Side-chain swaps in a minibinder against AlgF

Target, the alginate biosynthesis protein AlgF from Pseudomonadota: MRAYHLRTSRLRPALTLLAMLSAAAGSAAQEGALSQLYAARPPAGSSFVRVVNPLPTALRVRIADGPVQSIGAATPASSYAIVRGGRSFAVQVGGKPAATLDVRPDSFSTLVLRAEGAGYAFTTIDDTTDTQDALKAELRFYNLAAACASAQLVLSPAGTPVLRDVAAGASAARAVNPVRATVAGRCGEAASPALPLPPMQPGDHLSLFLTGSADKPVLSAQPSRTDPFTR

Starting binder, 75 residues: MSEYINKLFKSQKELKKFLEEYLKENFGAKLKDASIGAKKRKDYIEVVVWVWKGDKLHQITVKFAKDDDFNIEDL

The two are predicted to dock like this:
């Protein structure tokens, strides 16, 4: 269950506006009883955490008390779990503890999974943004390709840059009109196979993961999702 | 954890006092530490409160009598 609130408050405007836009769009249809919709969101200090698996083998992950998710290949990332910022939470891989981590309050983080010895470790990417445009979608491009010091996202086949100079293990974002496009990821002269973007609507967030290696990069697209609070 | 309080509130002052006491007693929290939302139902306003207890997010639901002057920001 969740509380909805259409707020006039200016607190956390980026997160509030995105949640309100999503709730309003998804809840505009009336059910058989008269009701007023409201946007639900977690308390101040809550944070959102997901795992991305750039490895070639799918893995089962669990963040805190959230659901077990199989990630890799076509579905590289989990949904964002809701955690308490500034408090530790566990991440499991294959049903076993893999890490205990924390993130700052009011943040969005992507934990990049990597092999480490006989187990796994994570590198945190801060996905938090204070930029929003109600008429646009957001693309966020992640350079997770092995040995790729600098990556870019380009339109294909034209080669027009969309995002440039994305360092190894980093991400960059850009608001775009939700139009049909085909893109590729590049590492130097090496380009991934071209990828038609899935359909997007205003307010959508699309993650683009560059994986593989510097000489054979692979690009995948995945809409981001946040776990609902349900019991 | 989800919890439904089987009580209909008719005064925002009484609801605010109840939530302040309930959050303090059961969560060691102030009202500002929680997130509060509301949904108008056919016969009442459903008020939902989210609050952390340790690393667990809890949801508390109460009913408020229909009132056109109800304003969630007054809580």
């Amino acid at each position: 269950m969740r509380a909805y609130h259409l707020r006039t408050s200016r607190l956390r405007p980026a997160l509030t506006l995105l949640a309100m836009l999503s709730a309003a769009a998804g809840s505009a249809a009336q059910e058989g009883a008269l009701s007023q919709l409201y946007a639900a969101r977690p308390p101040a200090g809550s944070s959102f955490v997901r795992v991305v698996n750039p490895l070639p083998t799918a893995l089962r992950v669990r963040i805190a008390d959230g659901p077990v998710q199989s990630i890799g290949a076509a579905t590289p990332a989990s949904s964002y779990a809701i955690v308490r910022g500034g408090r530790s939470f566990a991440v499991q891989v294959g049903g076993k503890p893999a890490a205990t981590l924390d993130v700052r309050p009011d943040s969005f983080s992507t934990l990049v999974l990597r092999a480490e010895g006989a187990g796994y470790a994570f590198t945190t990417i801060d996905d938090t943004t204070d930029t929003q445009d109600a008429l646009k979608a957001e693309l966020r491009f992640y350079n997770l390709a092995a040995a790729c010091a600098s990556a870019q996202l380009v339109l294909s086949p034209a080669g027009t840059p969309v995002l440039r100079d994305v360092a190894a293990g980093a991400s960059a974002a850009r608001a775009v009109n939700p139009v049909r496009a085909t893109v590729a990821g590049r590492c130097g002269e090496a380009a991934s196979p071209a990828l038609p973007l899935p359909p997007m609507q205003p307010g959508d967030h699309l993650s683009l993961f560059l994986t593989g290696s510097a000489d054979k990069p692979v690009l995948s697209a995945q809409p981001s999702r946040t776990d609902p609070f349900t019991r | 954890m989800s919890e439904y309080i089987n009580k209909l509130f008719k005064s925002q002052k009484e609801l605010k006092k109840f939530l302040e006491e309930y959050l303090k007693e059961n969560f060691g929290a102030k009202l500002k530490d929680a997130s509060i939302g509301a949904k108008k139902r056919k016969d009442y306003i459903e008020v939902v409160v989210w609050v952390w207890k340790g690393d667990k997010l809890h949801q508390i639901t109460v009913k408020f009598a229909k009132d056109d002057d109800f304003n969630i920001e007054d809580l």

The site on AlgF combines a loop running through Ala40, Arg41, Pro42 and Pro43, the strand residues Ser46, Ile82, Val83 and Arg84, and Phe229 near the C terminus. The binder meets it mainly with its strands. Its Trp52 lies against target Pro43 and Ile82 to Arg84 and hydrogen bonds to Ser46. Its Trp50, Leu57 and Gln59 gather around target Phe229, and its Ser35 hydrogen bonds to the backbone of target Arg41.

All structures and binding outcomes here are computed, not measured. Each mutant is built on and compared with the reference, the best design up to that point.

Mutant 1. The binder with S2D, D33E and A38G is predicted to match the reference. In a shifted pose, Asp2 forms a salt bridge with target Arg231, and Gly38 makes a backbone hydrogen bond with target Tyr38, which Ala38 only grazes. Glu33 stays at the margin. The new polar contacts bring no net benefit, and the swaps are not kept.

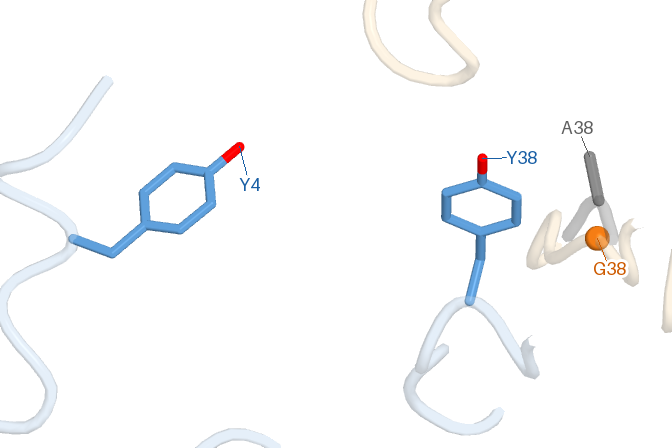
The A38G swap near target Tyr4 and Tyr38, with the old side chain in gray, the new in orange and target residues in blue. Dashes in these pictures mark polar contacts in a single prediction; a bond that most other predictions lack is treated as absent in the text.

Mutant 2. For K40R, the predicted outcome is essentially no change in affinity. On strand 3, Lys40 brushes target Leu34 and Ser35, whereas Arg40 rests against that serine. The pose moves and binder Leu57 leaves target Phe229, so one contact may offset the other. The starting design remains the reference.

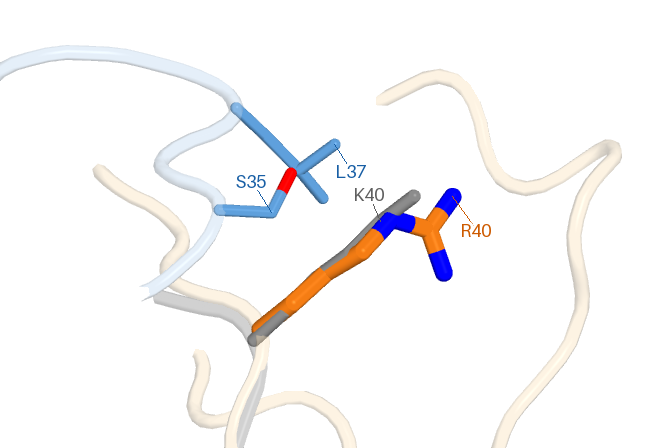
K40R beside target Ser35 and Leu37, with the old binder laid onto the new pose.

Mutant 3. With I72Y, modelled affinity is level with the reference. Neither isoleucine nor tyrosine at this loop position holds a steady contact with AlgF. The binder shifts and its Trp50 loses target Ala40, at no evident cost. The swap is dropped.

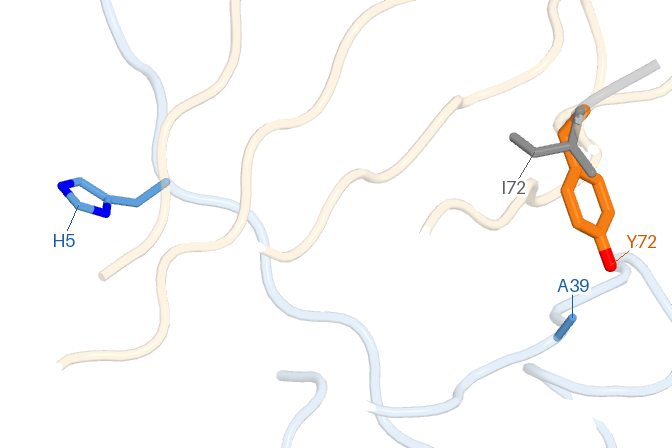
I72Y with target His5 and Ala39.

Mutant 4. The binder with A34V and W52K is a far weaker predicted hit than the reference. It cannot be placed reliably on AlgF, so its contacts are unknown. Loop residue Ala34 hardly meets the target, while Trp52 on strand 4 covers a broad patch and bonds to target Ser46. Trading that flat ring for a flexible, charged chain is the likelier cause, although the two swaps are not separated.

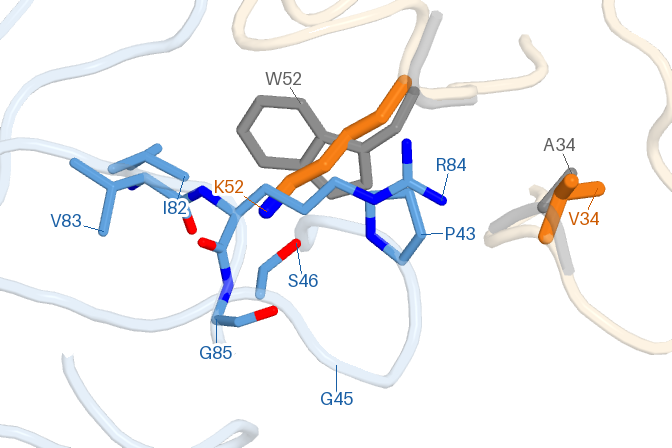
W52K and A34V laid onto the earlier pose, near target Pro43, Ser46 and Ile82 to Gly85.

Mutant 5. The W50Y, W52Q and E73H mutant is expected to bind much less tightly than the reference. No dependable pose emerges. In the reference, loop residue Glu73 only skims target Arg7 and Ser9, but the two tryptophans share target Pro43 and extend to Phe229 and Ile82. Shrinking both plausibly removes too much nonpolar surface, though no single swap can be blamed.

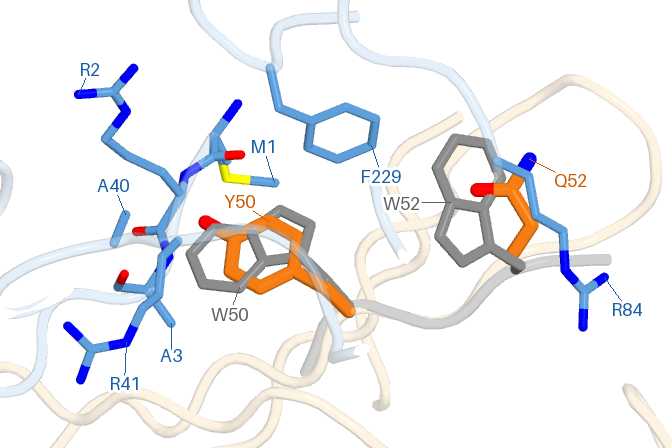
W50Y and W52Q laid onto the earlier pose, with target residues including Ala40, Arg41, Arg84 and Phe229.

Mutant 6. S35W and A38W bring a large predicted loss in complex formation. Both sit on strand 3, where Ser35 fits against target Arg41 to Pro43 and Ala38 lightly touches target Tyr38. The mutant has no trustworthy pose. Two bulky rings may keep this strand from approaching the target loop.

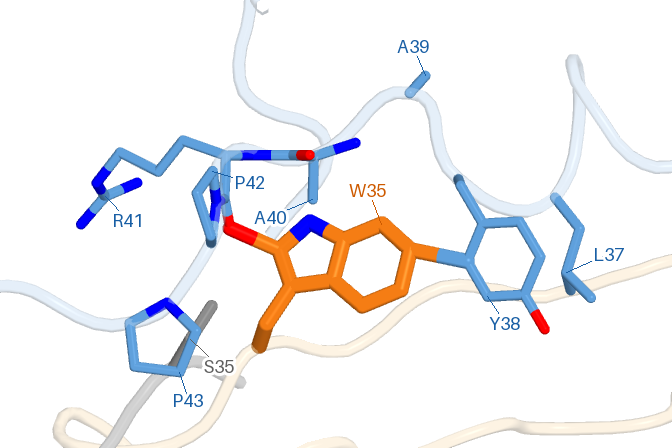
S35W against the target loop from Leu37 to Pro43.

Mutant 7. The binder with K39E performs about as well as the reference in the prediction. Glu39 on strand 3 settles against target Gln36, which the lysine scarcely reaches. As the pose adjusts, binder Lys40 gains a backbone hydrogen bond with target Ser35, and binder Ile72 meets target Tyr38. These additions yield no clear advantage, and the charge reversal is not kept.

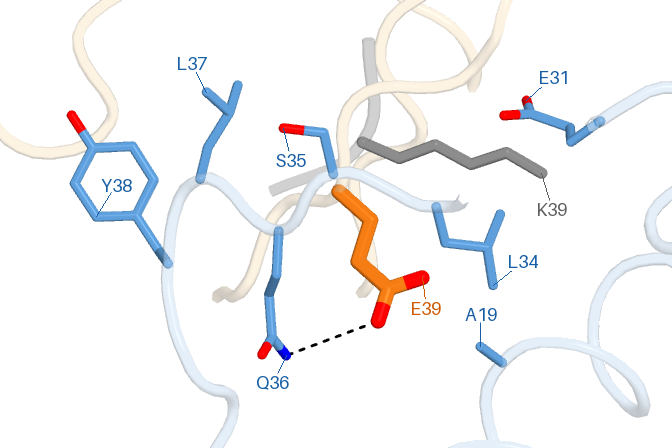
K39E with target residues including Glu31 and Leu34 to Tyr38.

Mutant 8. For K40R with W50F, the predicted outcome is a gain of affinity. Phe50 on strand 4 keeps the tryptophan's contacts with target Ala40, Pro43 and Phe229 and adds Thr230. In the shifted pose, Arg40 lies against target Ser35 and Leu37, and binder Phe70 against target Tyr38. The backbones of binder Arg40, Ala38 and Ile72 hydrogen bond to target Ser35, Leu37 and Tyr38, respectively. Since K40R alone is neutral, the gain appears to need W50F, whose smaller ring may let the binder seat better along the loop. Both swaps enter the reference.

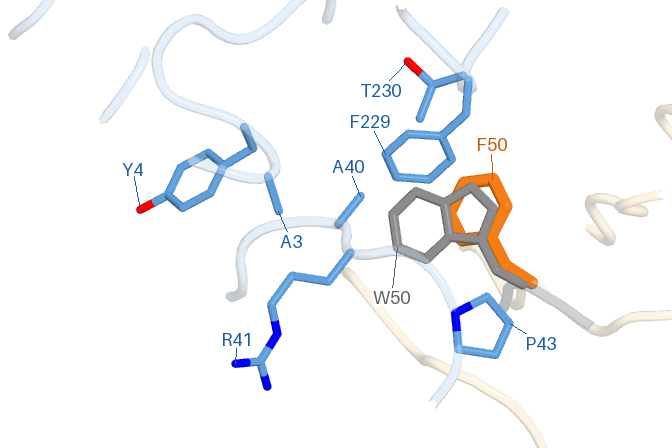
W50F among target residues including Ala40, Pro43, Phe229 and Thr230.

Mutant 9. With V51R, computed affinity falls below the new reference. Valine and arginine alike make only glancing contact with target Pro43, so the contacts do not explain the drop. Side chains alternate sides along a strand, and with positions 50 and 52 facing AlgF, Val51 probably supports the binder's own fold.

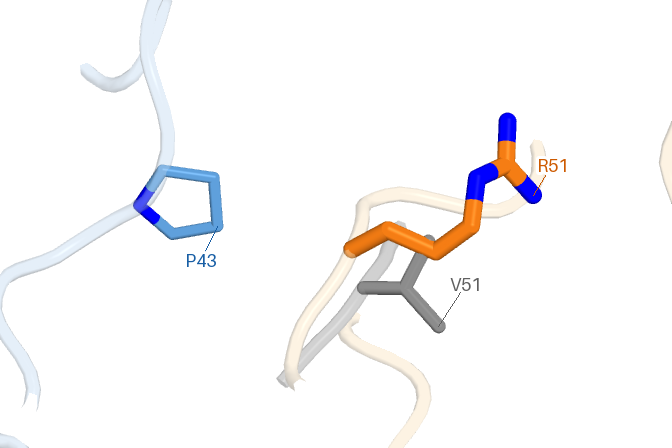
V51R near target Pro43.

Mutant 10. The binder with L57F is a weaker predicted hit than the reference. On strand 5, phenylalanine touches the same target residues as leucine, Pro43 and Phe229. The unchanged partners leave the cause open, but a rigid ring may fit this space less well than a branched aliphatic chain.

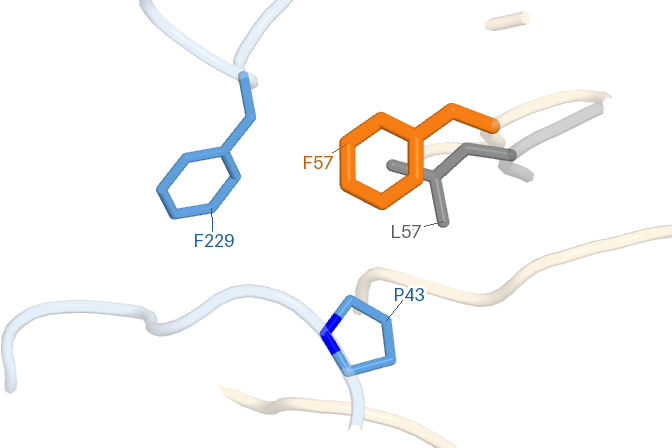
L57F with target Pro43 and Phe229.

Mutant 11. The V51F mutant is expected to bind less tightly than the reference. Position 51 still hardly reaches target Pro43, and binder Arg40 loses its contact with target Leu37. A large nonpolar residue thus fails here as a charged one does, which suggests that valine's compact, strand-favoring shape matters.

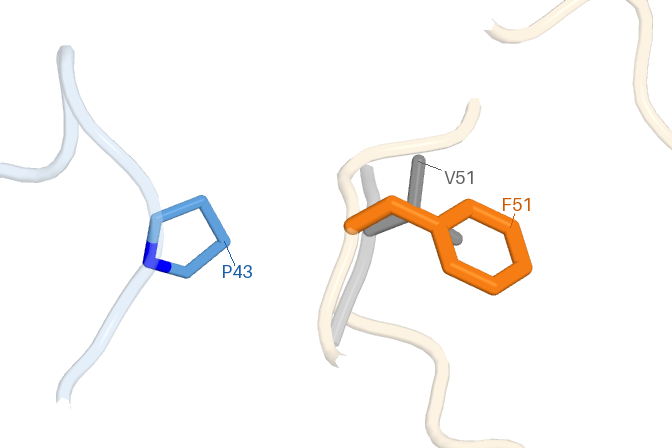
V51F near target Pro43, with the old binder laid onto the new pose.

Mutant 12. D33E and A34L produce a modelled loss in complex formation. In this binder loop, Leu34 presses on target Pro43 more fully than alanine does, while Glu33 has no lasting contact. Binder Ser35 no longer lies against that proline, and binder Ile72 loses its backbone hydrogen bond to target Tyr38. The new contact may come at the expense of more useful ones.

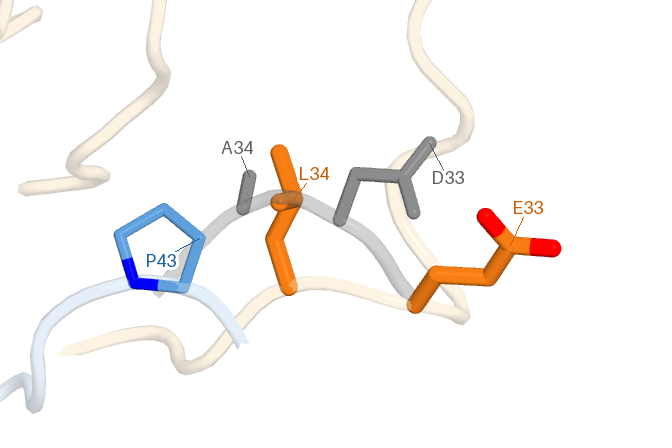
A34L and D33E beside target Pro43.

Mutant 13. The binder with K39R is predicted to outbind the reference. Lys39 only skirts target Ser35 to Leu37, whereas Arg39 hydrogen bonds to the backbone of target Arg231. Both carry a positive charge, so the benefit probably comes from arginine's longer reach and its spread of hydrogen bond donors. K39R is carried forward.

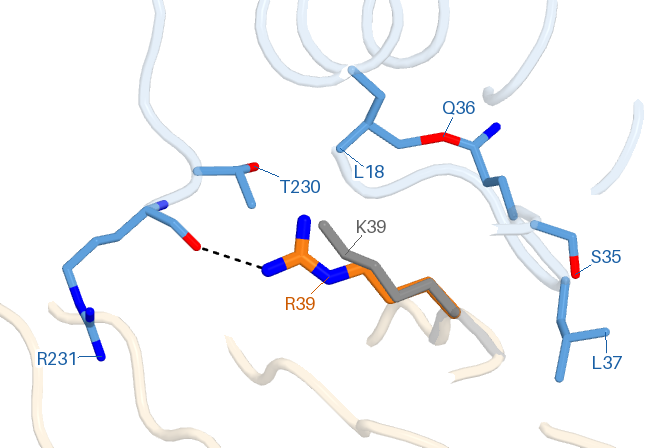
K39R with target residues including Ser35 to Leu37, Thr230 and Arg231, the old binder laid onto the new pose.

Mutant 14. For F50W with V51T, the predicted outcome is a large loss of affinity. Trp50 holds target Pro43, Phe229 and Thr230 but not Ala40, and Thr51 stays peripheral. The pose shifts, adding contacts with target Pro42 and Ala44, but binder Arg39 loses its bond to target Arg231, and binder Arg40 and Ile45 both leave target Leu37. This fits a preference for the smaller ring at 50, though losing Val51 may also contribute.

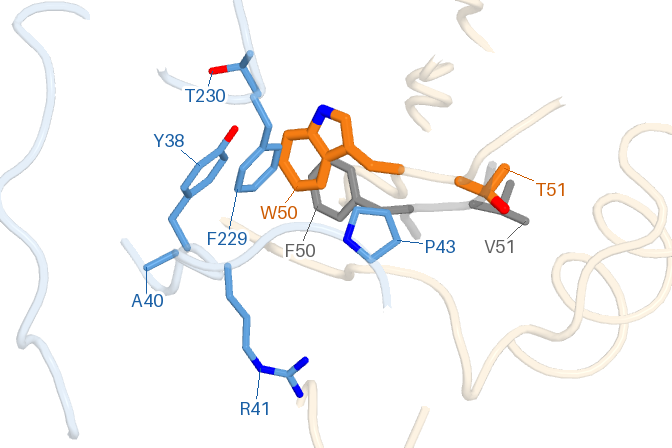
F50W and V51T with target residues including Ala40, Pro43, Phe229 and Thr230.

Mutant 15. With S35R and N71S, modelled affinity decreases relative to the reference. Arg35 spreads over target Arg41 to Pro43, but gives up the serine's hydrogen bond and puts a positive charge close to that arginine. In a binder loop, Ser71 loses the asparagine's faint contact with target Tyr38. Charge repulsion is a reasonable explanation, although S35R is not tested alone.

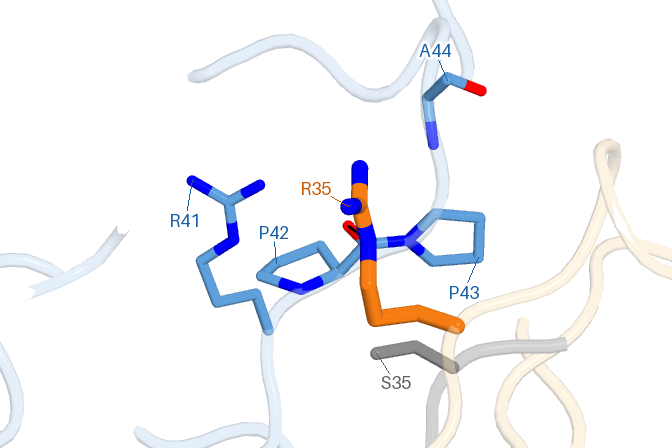
S35R beside target Arg41, Pro42, Pro43 and Ala44.

Mutant 16. The binder with I45S and F50Y is a much weaker predicted hit than the reference. On strand 4, Ser45 loses the isoleucine's nonpolar contact with target Leu37, while Tyr50 retains the phenylalanine's partners. The pose changes: binder Arg39 meets target Gln36, but hydrogen bonds from binder Gln59 to target Arg231 and from binder Phe70 to target Tyr38 disappear. Either the missing isoleucine or the added ring hydroxyl could be responsible.

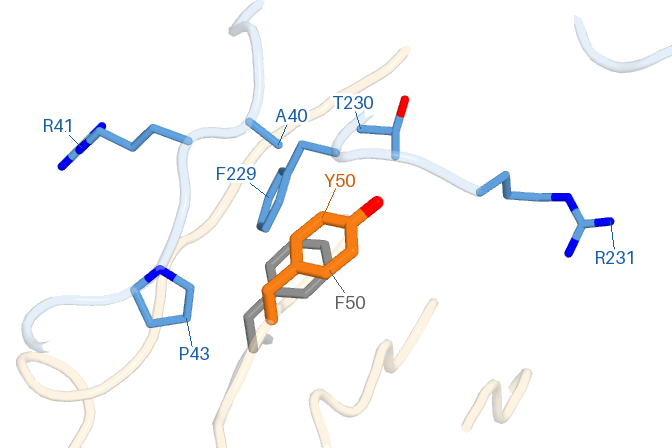
F50Y with target Ala40, Arg41, Pro43 and Phe229 to Arg231.

Mutant 17. The A34Q, S35A and A38H mutant is expected to bind more tightly than the reference. Ala35 gives up the hydrogen bond to target Arg41 and nestles against both Pro42 and Pro43. Gln34 and His38 touch AlgF only lightly, and position 38 loses its backbone bonds to target Leu37 and Tyr38. In the new pose, binder Asp33 gains a backbone bond with target Ala44, and binder Arg39 trades its bond to target Arg231 for contact with Leu37. Binder Arg40 loses that leucine and its backbone pairing with target Ser35. A small nonpolar residue may suit the prolines, but this mixed exchange singles out no swap. All three are kept.

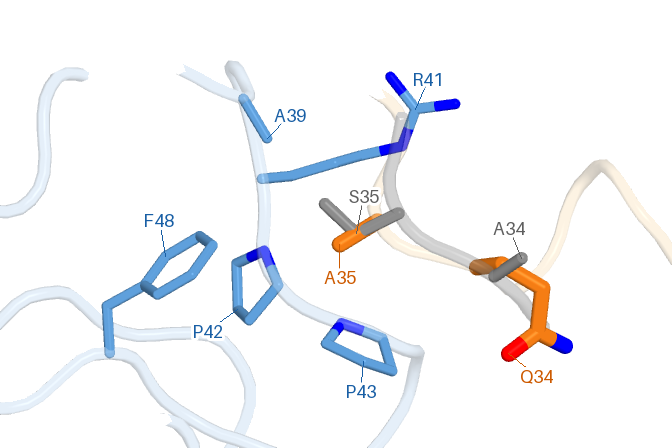
S35A and A34Q near target Ala39, Arg41 to Pro43 and Phe48, with the old binder laid onto the new pose.

Mutant 18. R39K, W52K and L57I cause a large computed loss in complex formation. No reliable pose is found. In the reference, Arg39 forms a salt bridge with target Asp227, Trp52 covers target Ile82 to Arg84, and Leu57 sits against target Ile82, Pro228 and Phe229. Any of the swaps could hurt, but the result resembles both earlier mutants that lack Trp52.

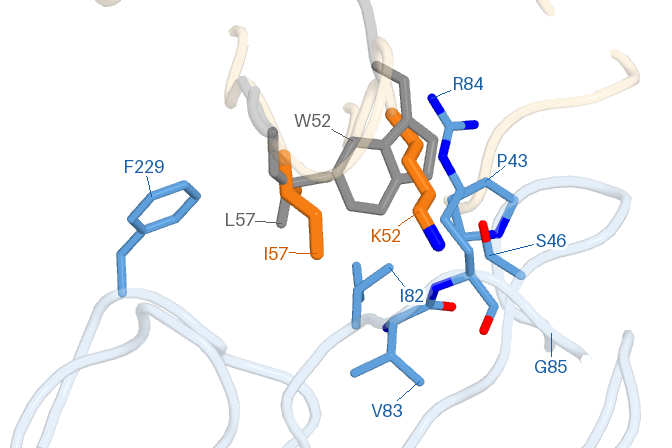
L57I and W52K laid onto the earlier pose, with target Pro43, Ser46, Ile82 to Gly85 and Phe229.

The best design is mutant 17, which carries A34Q, S35A, A38H, K39R, K40R and W50F. Its interface is modelled with confidence, and it is predicted to bind far better than the starting design.

Final binder: MSEYINKLFKSQKELKKFLEEYLKENFGAKLKDQAIGHRRRKDYIEVVVFVWKGDKLHQITVKFAKDDDFNIEDL

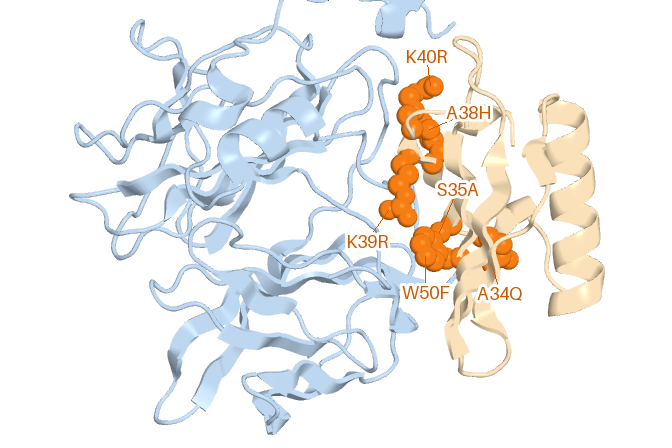
The whole final complex, with AlgF in pale blue, the binder in pale orange and the side chains that differ from the start as orange spheres.

Against AlgF, the predictions favor a binder whose strands present a closely fitted nonpolar face. Tryptophan at 52 covers target Ile82 to Arg84 and hydrogen bonds to Ser46. Phenylalanine at 50 and leucine at 57 share target Ile82, Pro228 and Phe229, with binder Gln59 also against that last ring and binder Val48 against target Leu37.

Around this center, the predictions favor arginine over lysine at 39, where it reaches target Leu37 and Asp227, and a small residue at 35, facing target Pro42 and Pro43. Backbone hydrogen bonds secure the edges, from binder Asp33, Arg40 and Gly54 to target Ala44, Ser35 and Arg84, respectively.

Single swaps argue against phenylalanine at 57 and against large replacements for Val51, even though that valine hardly touches AlgF. Combined swaps argue, less directly, against replacing Trp52, putting a bulky or positive residue at 35, and enlarging Phe50 while making position 45 or 51 polar. Extra contacts at the rim often leave predicted affinity unchanged, so each is best weighed against what the rest of the interface gives up.